# Side chain by side chain: an antibody Fv against a DUF2835 protein

Our target is a DUF2835 family protein from Halomonadaceae, or possibly one domain of it: MAGESVIVDVVIHRDDWLRVYEGTAWRVWVRARDGRSVVFPARILQPWMEHEGVFGSFMIHYDGEGKFHSVEKIGDVPRDTPPSPIG

Here is our starting Fv, its heavy chain (HC) and light chain (LC) each numbered sequentially: VH: EVQLQQSGPELVKPGASVKMSCKASGYTFTSEDMHWVKQKPGQGLEWIGFILPKDGLSKYNEKFKGKATLTSDKSSSTAYMELSSLTSKDSAVYYCARWYPESPALDYWGQGTTLTVSS VL: DVLMTQTPLSLPVSLGDQASISCRSSQSLLNSLGNNLLEWYLQKPGQSPKLLIYKASNRFSGVPDRFSGSGSGTDFTLKISRVEAEDLGVYYCFQELNFRATFGGGTKLEIK

Folding the sequences together gives this model.
């Protein structure tokens, strides 16, 4: 089976991102646009970290075994998107 | 067709633990979240939490942290809930329900497991 | 946590009547895509709950068209245009926004 991809809209404010910096196994919880629950290590979003945090719509690619392969930012997060749970 | 078959009724004494199961069939078990719900006799539904079978990760209603532990076994397509330090307040019917993302919603429910805790 | 308040707690009807059940949330249930993540479930006596409505207004497969859901944000309504005997039971609204789900308290639909 070919790998799958999902689109997630992520809002992580700076204060929450600083908690990522303090922990080694911190995860982001999001509902993908197709409704699936997606959990991934926050560190995969490090390249897009900005002063106020991480904000964007991302496409996450998985390989045929379901393991993380790559991530790319595909756009700005919709206005008024609620913060993504961290845990 | 999607089916969730729950383990049979349990009669236990206070202070014990119990582990109940929810066996899934008719879909890819690792693709969908599994939720657990409590219903005391004559009362409403109370959400306990869910597990992601793919990762083994779970989230809980704060009220059930320390009471409930959710696990799963991918090879048998079975979700488990363990309830610890049982009291009479834990006597209830417990449901598992599948989270289907295309809805999204809890579209299929197990038949329920009745737990009776009596002295 | 998001609080879900259903009214009424009990709704006595005659068969053939229209029934209307309200659900209010303490926070908006709109997600980033503009969908209201609210569901309605029916639990008939002695049975497991069954899904009726998802995304506030979409009927699940096999649900008769006499059931309709409406509302947005914090105020939601389930209507049954002509109550039949098989519709009797307890109705629950449910939200799952942000991975911390909540049921409403339930509304018992029963014969007068």
């Amino acid at each position: 089976m070919a790998g799958e991809s999902v689109i997630v809209d992520v809002v992580i404010h700076r204060d929450d991102w600083l908690r990522v910096y303090e922990g080694t196994a911190w995860r982001v919880w999001v509902r993908a646009r197709d409704g699936r629950s997606v959990v991934f290590p926050a560190r995969i979003l490090q390249p897009w970290m900005e002063h106020e945090g991480v904000f964007g719509s991302f496409m996450i690619h998985y390989d045929g075994e379901g393991k993380f392969h790559s991530v790319e930012k595909i756009g700005d997060v919709p206005r008024d998107t609620p913060p993504s749970p961290i845990g | 067709e999607v089916q969730l078959q729950q383990s049979g009724p349990e009669l236990v004494k206070p202070g014990a633990s119990v582990k109940m199961s929810c066996k899934a069939s008719g879909y890819t078990f690792t693709s969908e979240d599994m939720h657990w719900v409590k219903q005391k006799p004559g009362q409403g539904l109370e959400w306990i939490g869910f597990i992601l079978p793919k990762d083994g990760l779970s989230k809980y209603n704060e009220k059930f942290k320390g009471k409930a532990t959710l696990t799963s076994d991918k090879s048998s397509s079975t979700a488990y809930m363990e309830l610890s330090s049982l009291t009479s307040k834990d006597s209830a019917v417990y449901y598992c329900a599948r989270w289907y993302p295309e809805s999204p919603a809890l579209d299929y429910w197990g038949q329920g497991t009745t737990l009776t805790v009596s002295s | 946590d998001v609080l879900m308040t259903q009214t009424p707690l009990s709704l006595p009807v005659s068969l053939g009547d229209q029934a209307s059940i309200s659900c209010r949330s303490s926070q908006s249930l709109l997600n980033s895509l503009g969908n209201n993540l609210l569901e309605w479930y029916l639990q008939k006596p002695g049975q497991s709950p069954k899904l009726l409505i998802y995304k506030a207004s979409n009927r699940f497969s096999g649900v008769p068209d006499r059931f309709s859901g409406s509302g947005s944000g914090t105020d939601f309504t389930l209507k049954i245009s002509r109550v039949e005997a098989e519709d009797l039971g307890v109705y629950y609204c449910f939200q799952e926004l942000n991975f911390r789900a909540t049921f409403g308290g339930g509304t018992k639909l029963e014969i007068k």

Every structure and outcome we discuss is a model's prediction, untested by experiment.

## 1. LC Phe99Leu

The LC Phe99Leu variant, modelled with the target, is seemingly a weaker binder than our incumbent, the starting design. In CDR-L3, the phenylalanine lies against target Trp29, Val30, Arg31 and Ser37. With leucine, the model cannot place the antibody reliably. Leucine is hydrophobic too, so we may suspect that the broad, flat ring is what matters.

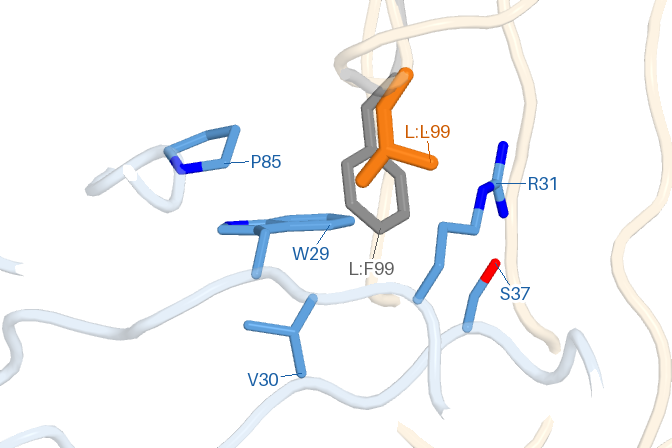
LC Phe99Leu overlaid on the earlier pose, with the old side chain gray, the new one orange, and target Trp29, Val30, Arg31 and Ser37 blue. Throughout, dashed lines are the polar contacts of just the one model drawn; the text follows the consensus of the predictions, so the two can differ.

## 2. HC Leu57Trp

The HC Leu57Trp change is predicted to hurt binding badly. This CDR-H2 leucine rests on target Arg27, Trp29 and Val39, whereas tryptophan leaves us without a trustworthy complex. Its double ring may simply need more room than this patch offers.

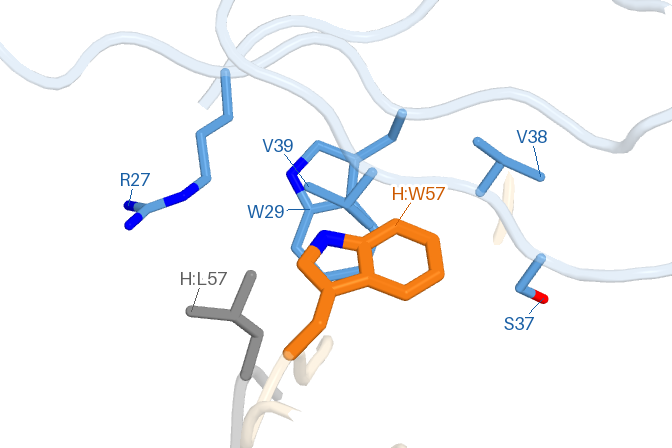
HC Leu57Trp overlaid on the earlier pose, near target Arg27, Trp29 and Val39.

## 3. LC Phe99Gln

Per the model, binding after LC Phe99Gln falls far below the incumbent's. We have put a polar amide where the ring covered target Trp29 and its neighbours, and no convincing pose emerges. Since leucine costs less, hydrophobic character probably counts here as well as shape.

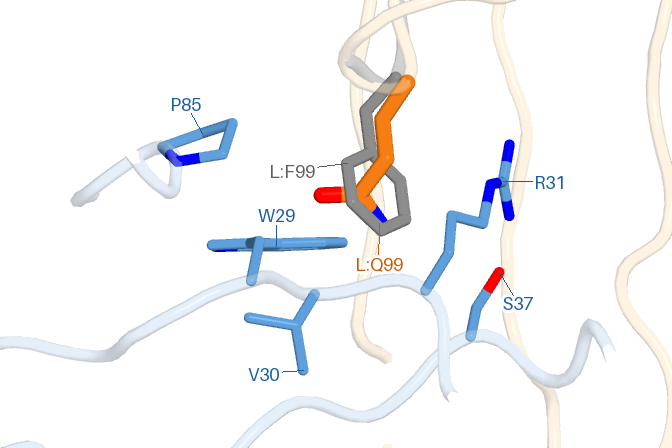
LC Phe99Gln superimposed on the earlier pose, with target Trp29, Val30, Arg31 and Ser37.

## 4. LC Ser32Arg

In the model, the LC Ser32Arg variant looks like a much weaker binder. The serine, in CDR-L1, hydrogen-bonds to target Asp9 and nestles against target Pro78 and Thr81. You might expect arginine to pair with that aspartate, but the docking becomes uncertain. Perhaps the space is too tight for so long a side chain.

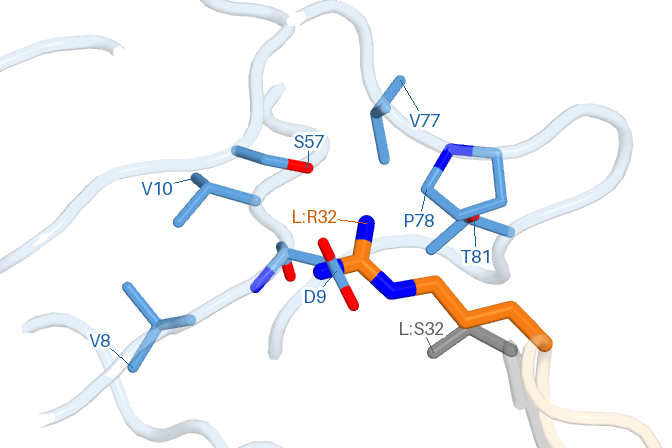
LC Ser32Arg laid over the earlier pose, among target Asp9, Pro78 and Thr81.

## 5. LC Ser32Ala

The LC Ser32Ala change severely hurts predicted binding. Alanine lacks the hydroxyl that bonded to target Asp9, and again we get no dependable pose. Being small is apparently insufficient, and the hydroxyl seems to matter, at least in the starting design.

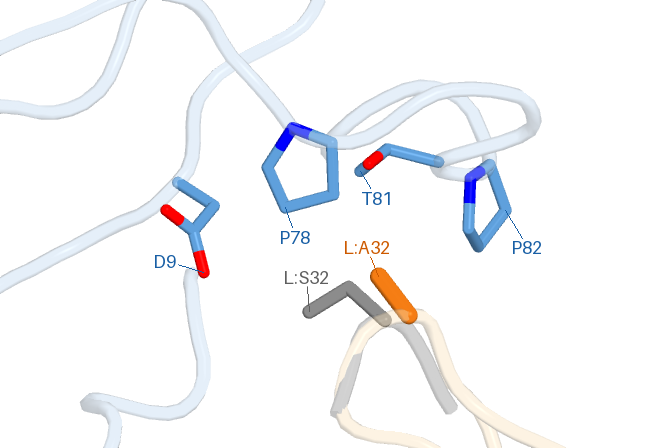
LC Ser32Ala set onto the earlier pose, beside target Asp9, Pro78 and Thr81.

## 6. HC Leu52Ala

After HC Leu52Ala, computed binding moves sharply downward. This CDR-H2 leucine touches target Trp29 and Val39, and trimming it to a methyl group leaves the complex poorly defined. The likely cost is lost hydrophobic cover over those two residues.

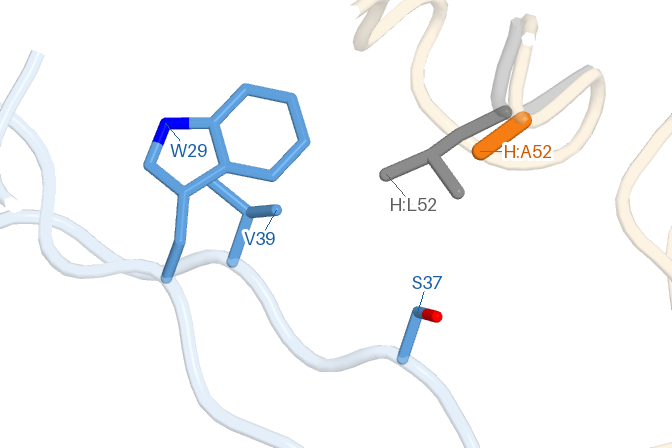
HC Leu52Ala overlaid on the earlier pose, with target Trp29, Ser37 and Val39.

## 7. HC Leu57Ala

The modelled HC Leu57Ala variant seems to bind about as well as the incumbent, so leucine stays. Alanine still touches target Trp29 but gives up target Arg27 and Val39. Compare our two CDR-H2 leucines: the same trimming is costly at HC position 52 and tolerated at 57, where excess bulk appears to be the greater danger.

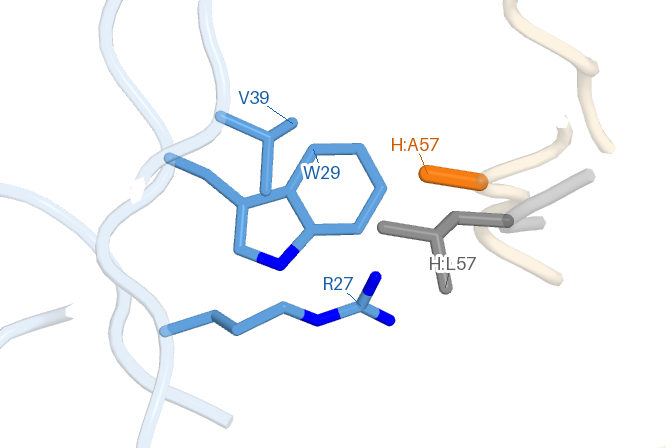
HC Leu57Ala beside target Arg27, Trp29 and Val39.

## 8. HC Pro101Tyr

The HC Pro101Tyr change is expected to hurt binding greatly. We are now in CDR-H3, where proline sits against target Gly35 and Arg36. Tyrosine yields no reliable arrangement to inspect. A large ring might disturb how the loop fits, but that is conjecture.

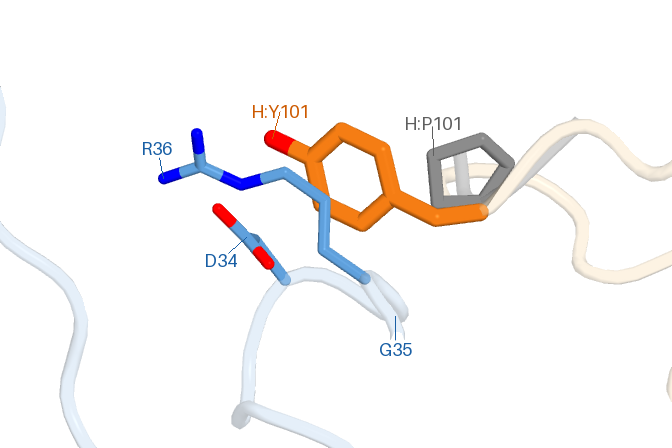
HC Pro101Tyr superimposed on the earlier pose, near target Asp34, Gly35 and Arg36.

## 9. HC Pro101Arg

Per the model, binding after HC Pro101Arg moves upward, and this variant becomes the incumbent. Arginine lies against target Gly35 and Arg36 just as proline did, and even brings its positive charge close to that of target Arg36. Like charges ordinarily repel, so the contacts do not explain this gain.

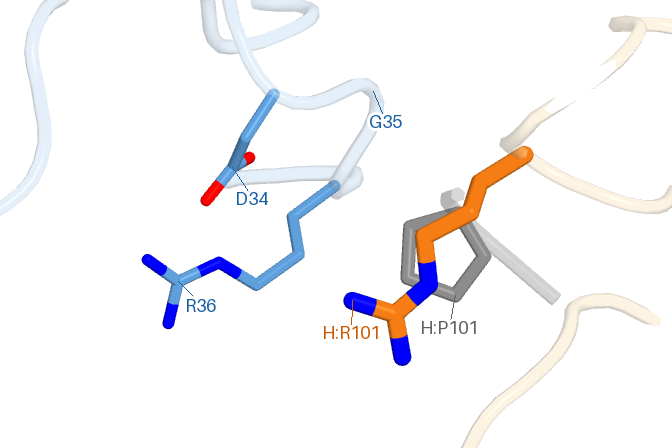
HC Pro101Arg with target Asp34, Gly35 and Arg36.

## 10. HC Pro104Leu

The HC Pro104Leu variant, modelled in the complex, appears to be a stronger binder, and we carry it forward with HC Arg101. Proline at this CDR-H3 position had no lasting contact with the target, while leucine reaches target Gly35. Glycine leaves its backbone accessible, so added packing there is a plausible reason, though removing proline may also relax the loop.

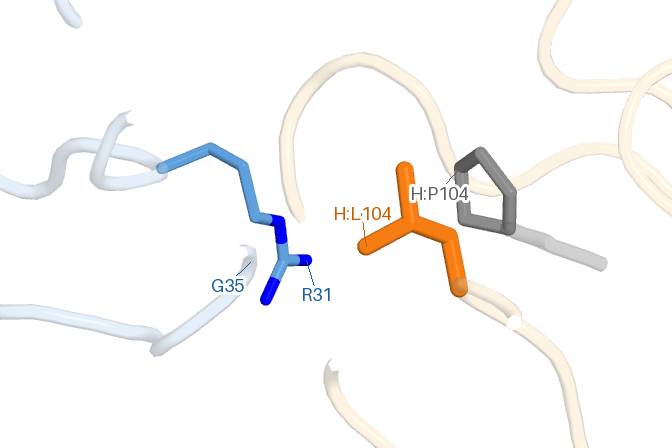
HC Pro104Leu near target Arg31 and Gly35.

## 11. HC Arg101Tyr

The HC Arg101Tyr change hurts predicted binding. Tyrosine keeps the contacts with target Gly35 and Arg36 and removes the close pairing of positive charges, so we see no obvious cause. Still, tyrosine has now lost to both proline and arginine here, in different backgrounds.

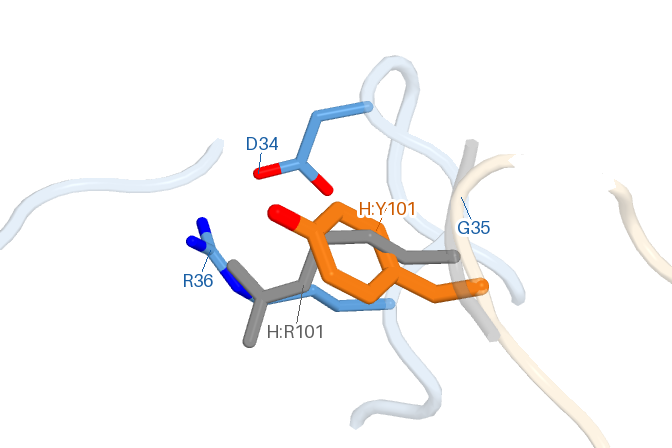
HC Arg101Tyr alongside target Asp34, Gly35 and Arg36.

## 12. LC Asn98Arg

After LC Asn98Arg, modelled binding moves neither clearly up nor down, and the incumbent stays. This CDR-L3 asparagine only grazes target Pro85, whereas arginine hydrogen-bonds to the backbone of target Pro83. The new bond may merely repay the cost of ordering a flexible side chain and taking it away from water.

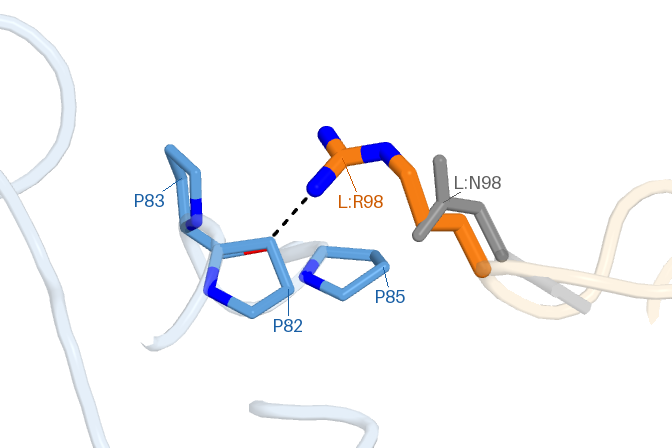
LC Asn98Arg near target Pro82, Pro83 and Pro85.

## 13. HC Leu57Ile

The HC Leu57Ile variant is, by prediction, much the same as a binder, and we keep leucine. In the current incumbent, leucine touches target Arg27 and Val39, and isoleucine adds target Trp29. Together with the alanine result, this suggests that the exact packing of a modest aliphatic side chain matters little here.

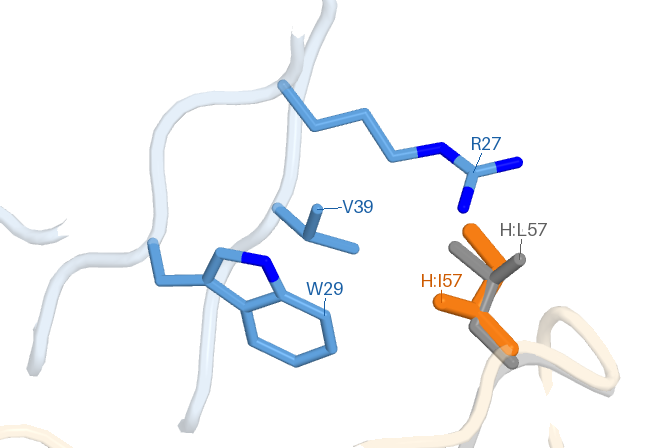
HC Leu57Ile with target Arg27, Trp29 and Val39.

## 14. HC Arg101Pro

The HC Arg101Pro change, a reversion, is computed to hurt binding. Both residues lie against target Gly35 and Arg36, and proline avoids the charge repulsion, so the contacts again offer no reason. We do learn that arginine's advantage persists with HC Leu104 in place.

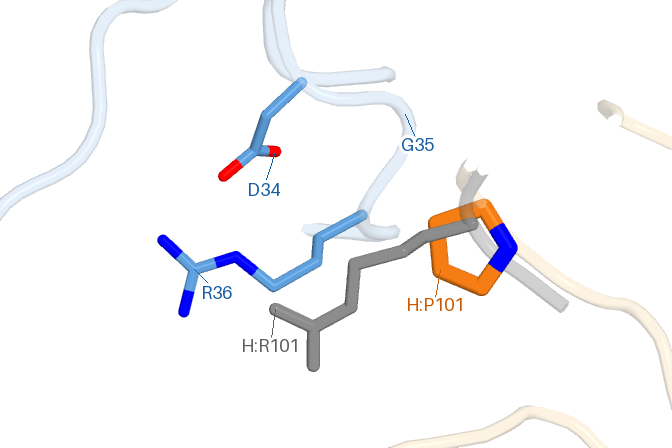
HC Arg101Pro beside target Asp34, Gly35 and Arg36.

## 15. HC Arg101Thr

Relative to the incumbent, predicted binding after HC Arg101Thr moves downward. Threonine preserves the packing against target Gly35 and Arg36. Elsewhere, LC Ser32 recovers its hydrogen bond to target Asp9, and HC Lys54 gains a salt bridge to target Glu4 while nearing the similarly charged target Arg36. Notice that new polar bonds do not guarantee a better design. Arginine stays, its advantage still unexplained.

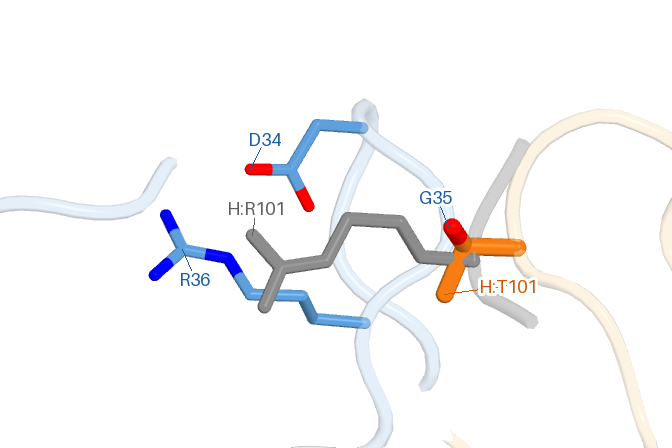
HC Arg101Thr near target Asp34, Gly35 and Arg36.

## 16. LC Glu96Asp

The LC Glu96Asp variant, modelled with the target, is seemingly a stronger binder and takes over as incumbent. In CDR-L3, glutamate hardly met target Arg31. Aspartate forms both a salt bridge and a backbone hydrogen bond with it. Meanwhile, LC Ser32 gains contact with target Pro78, and LC Asn98 hydrogen-bonds to the backbone of target Pro83. We have the same charge on a side chain one methylene shorter, which probably positions the carboxylate better and lets nearby residues settle.

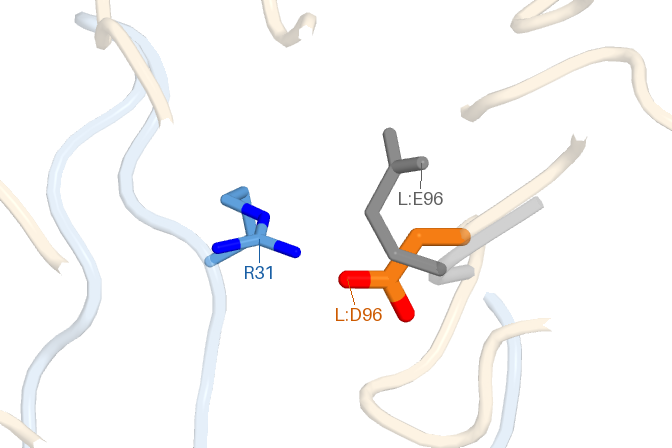
LC Glu96Asp with target Arg31.

## 17. LC Asn98Arg

On this new incumbent, the LC Asn98Arg change is roughly neutral for predicted binding, so asparagine remains. Asparagine now touches target Pro82 and Pro85 and bonds to the backbone of target Pro83. Arginine lies along these same prolines without the hydrogen bond, in what looks like an even trade.

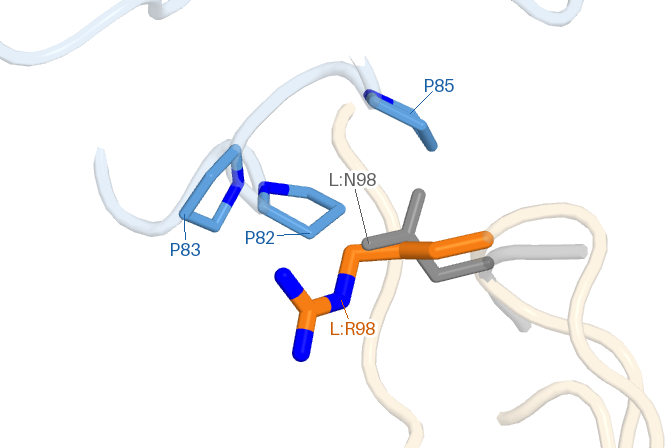
LC Asn98Arg alongside target Pro82, Pro83 and Pro85.

## 18. LC Phe99Leu

Per the model, binding after LC Phe99Leu drops below the incumbent's, so we keep phenylalanine. This time we have a pose to read. Leucine holds on to target Trp29 and Val30 but loses target Arg31, Ser37 and Pro85. HC Leu52 picks up target Val39, apparently without making up the difference. That supports our suspicion that the ring's breadth matters.

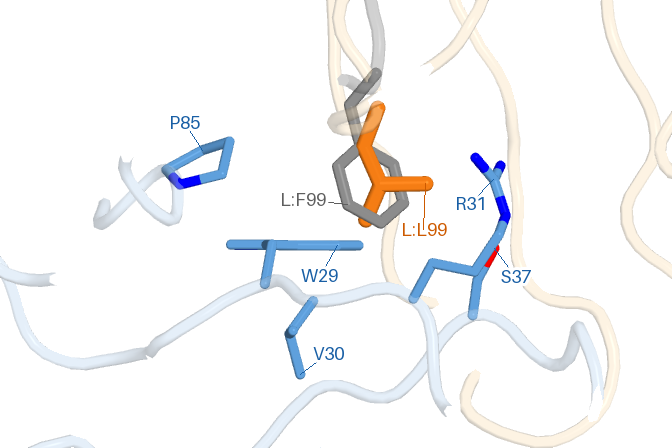
LC Phe99Leu among target Trp29, Val30, Arg31, Ser37 and Pro85.

## What this target wants

Our best design carries HC Pro101Arg/HC Pro104Leu/LC Glu96Asp. Its interface is modelled with confidence, and it is predicted to bind far better than the starting Fv.

Here is its sequence: VH: EVQLQQSGPELVKPGASVKMSCKASGYTFTSEDMHWVKQKPGQGLEWIGFILPKDGLSKYNEKFKGKATLTSDKSSSTAYMELSSLTSKDSAVYYCARWYRESLALDYWGQGTTLTVSS VL: DVLMTQTPLSLPVSLGDQASISCRSSQSLLNSLGNNLLEWYLQKPGQSPKLLIYKASNRFSGVPDRFSGSGSGTDFTLKISRVEAEDLGVYYCFQDLNFRATFGGGTKLEIK

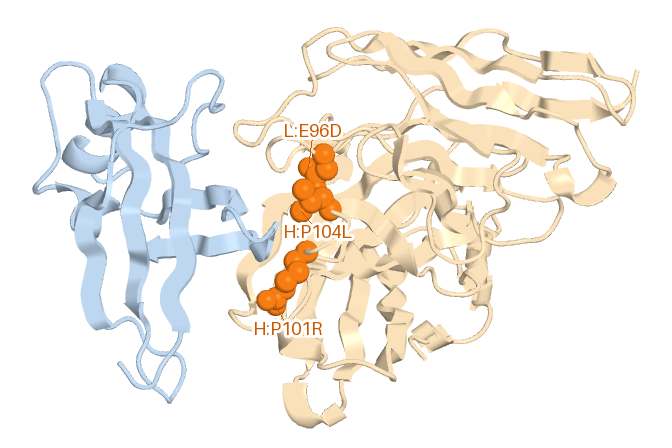
The final complex, with the target pale blue, the binder pale orange and the changed side chains as orange spheres.

So what do the predictions favor? Around target Trp29, they favor hydrophobic cover, with an aromatic ring at LC position 99 and leucine at HC position 52. HC Phe50 and HC Lys59 also touch that tryptophan, though we have no variants there. HC position 57 accepts alanine, leucine or isoleucine.

At target Arg31, they favor the short acid, LC Asp96. Near target Gly35 and Arg36, they favor HC Leu104 and HC Arg101, the latter despite a neighbouring positive charge. Along the target's proline-rich tail, LC position 98 takes asparagine or arginine about equally well. LC position 32 prefers serine, although its hydrogen bond to target Asp9 is absent from our best design and may not be the whole reason.

Finally, the predictions steer us away from leucine or glutamine at LC 99, alanine or arginine at LC 32, alanine at HC 52, tryptophan at HC 57, and tyrosine, threonine or proline in place of HC Arg101.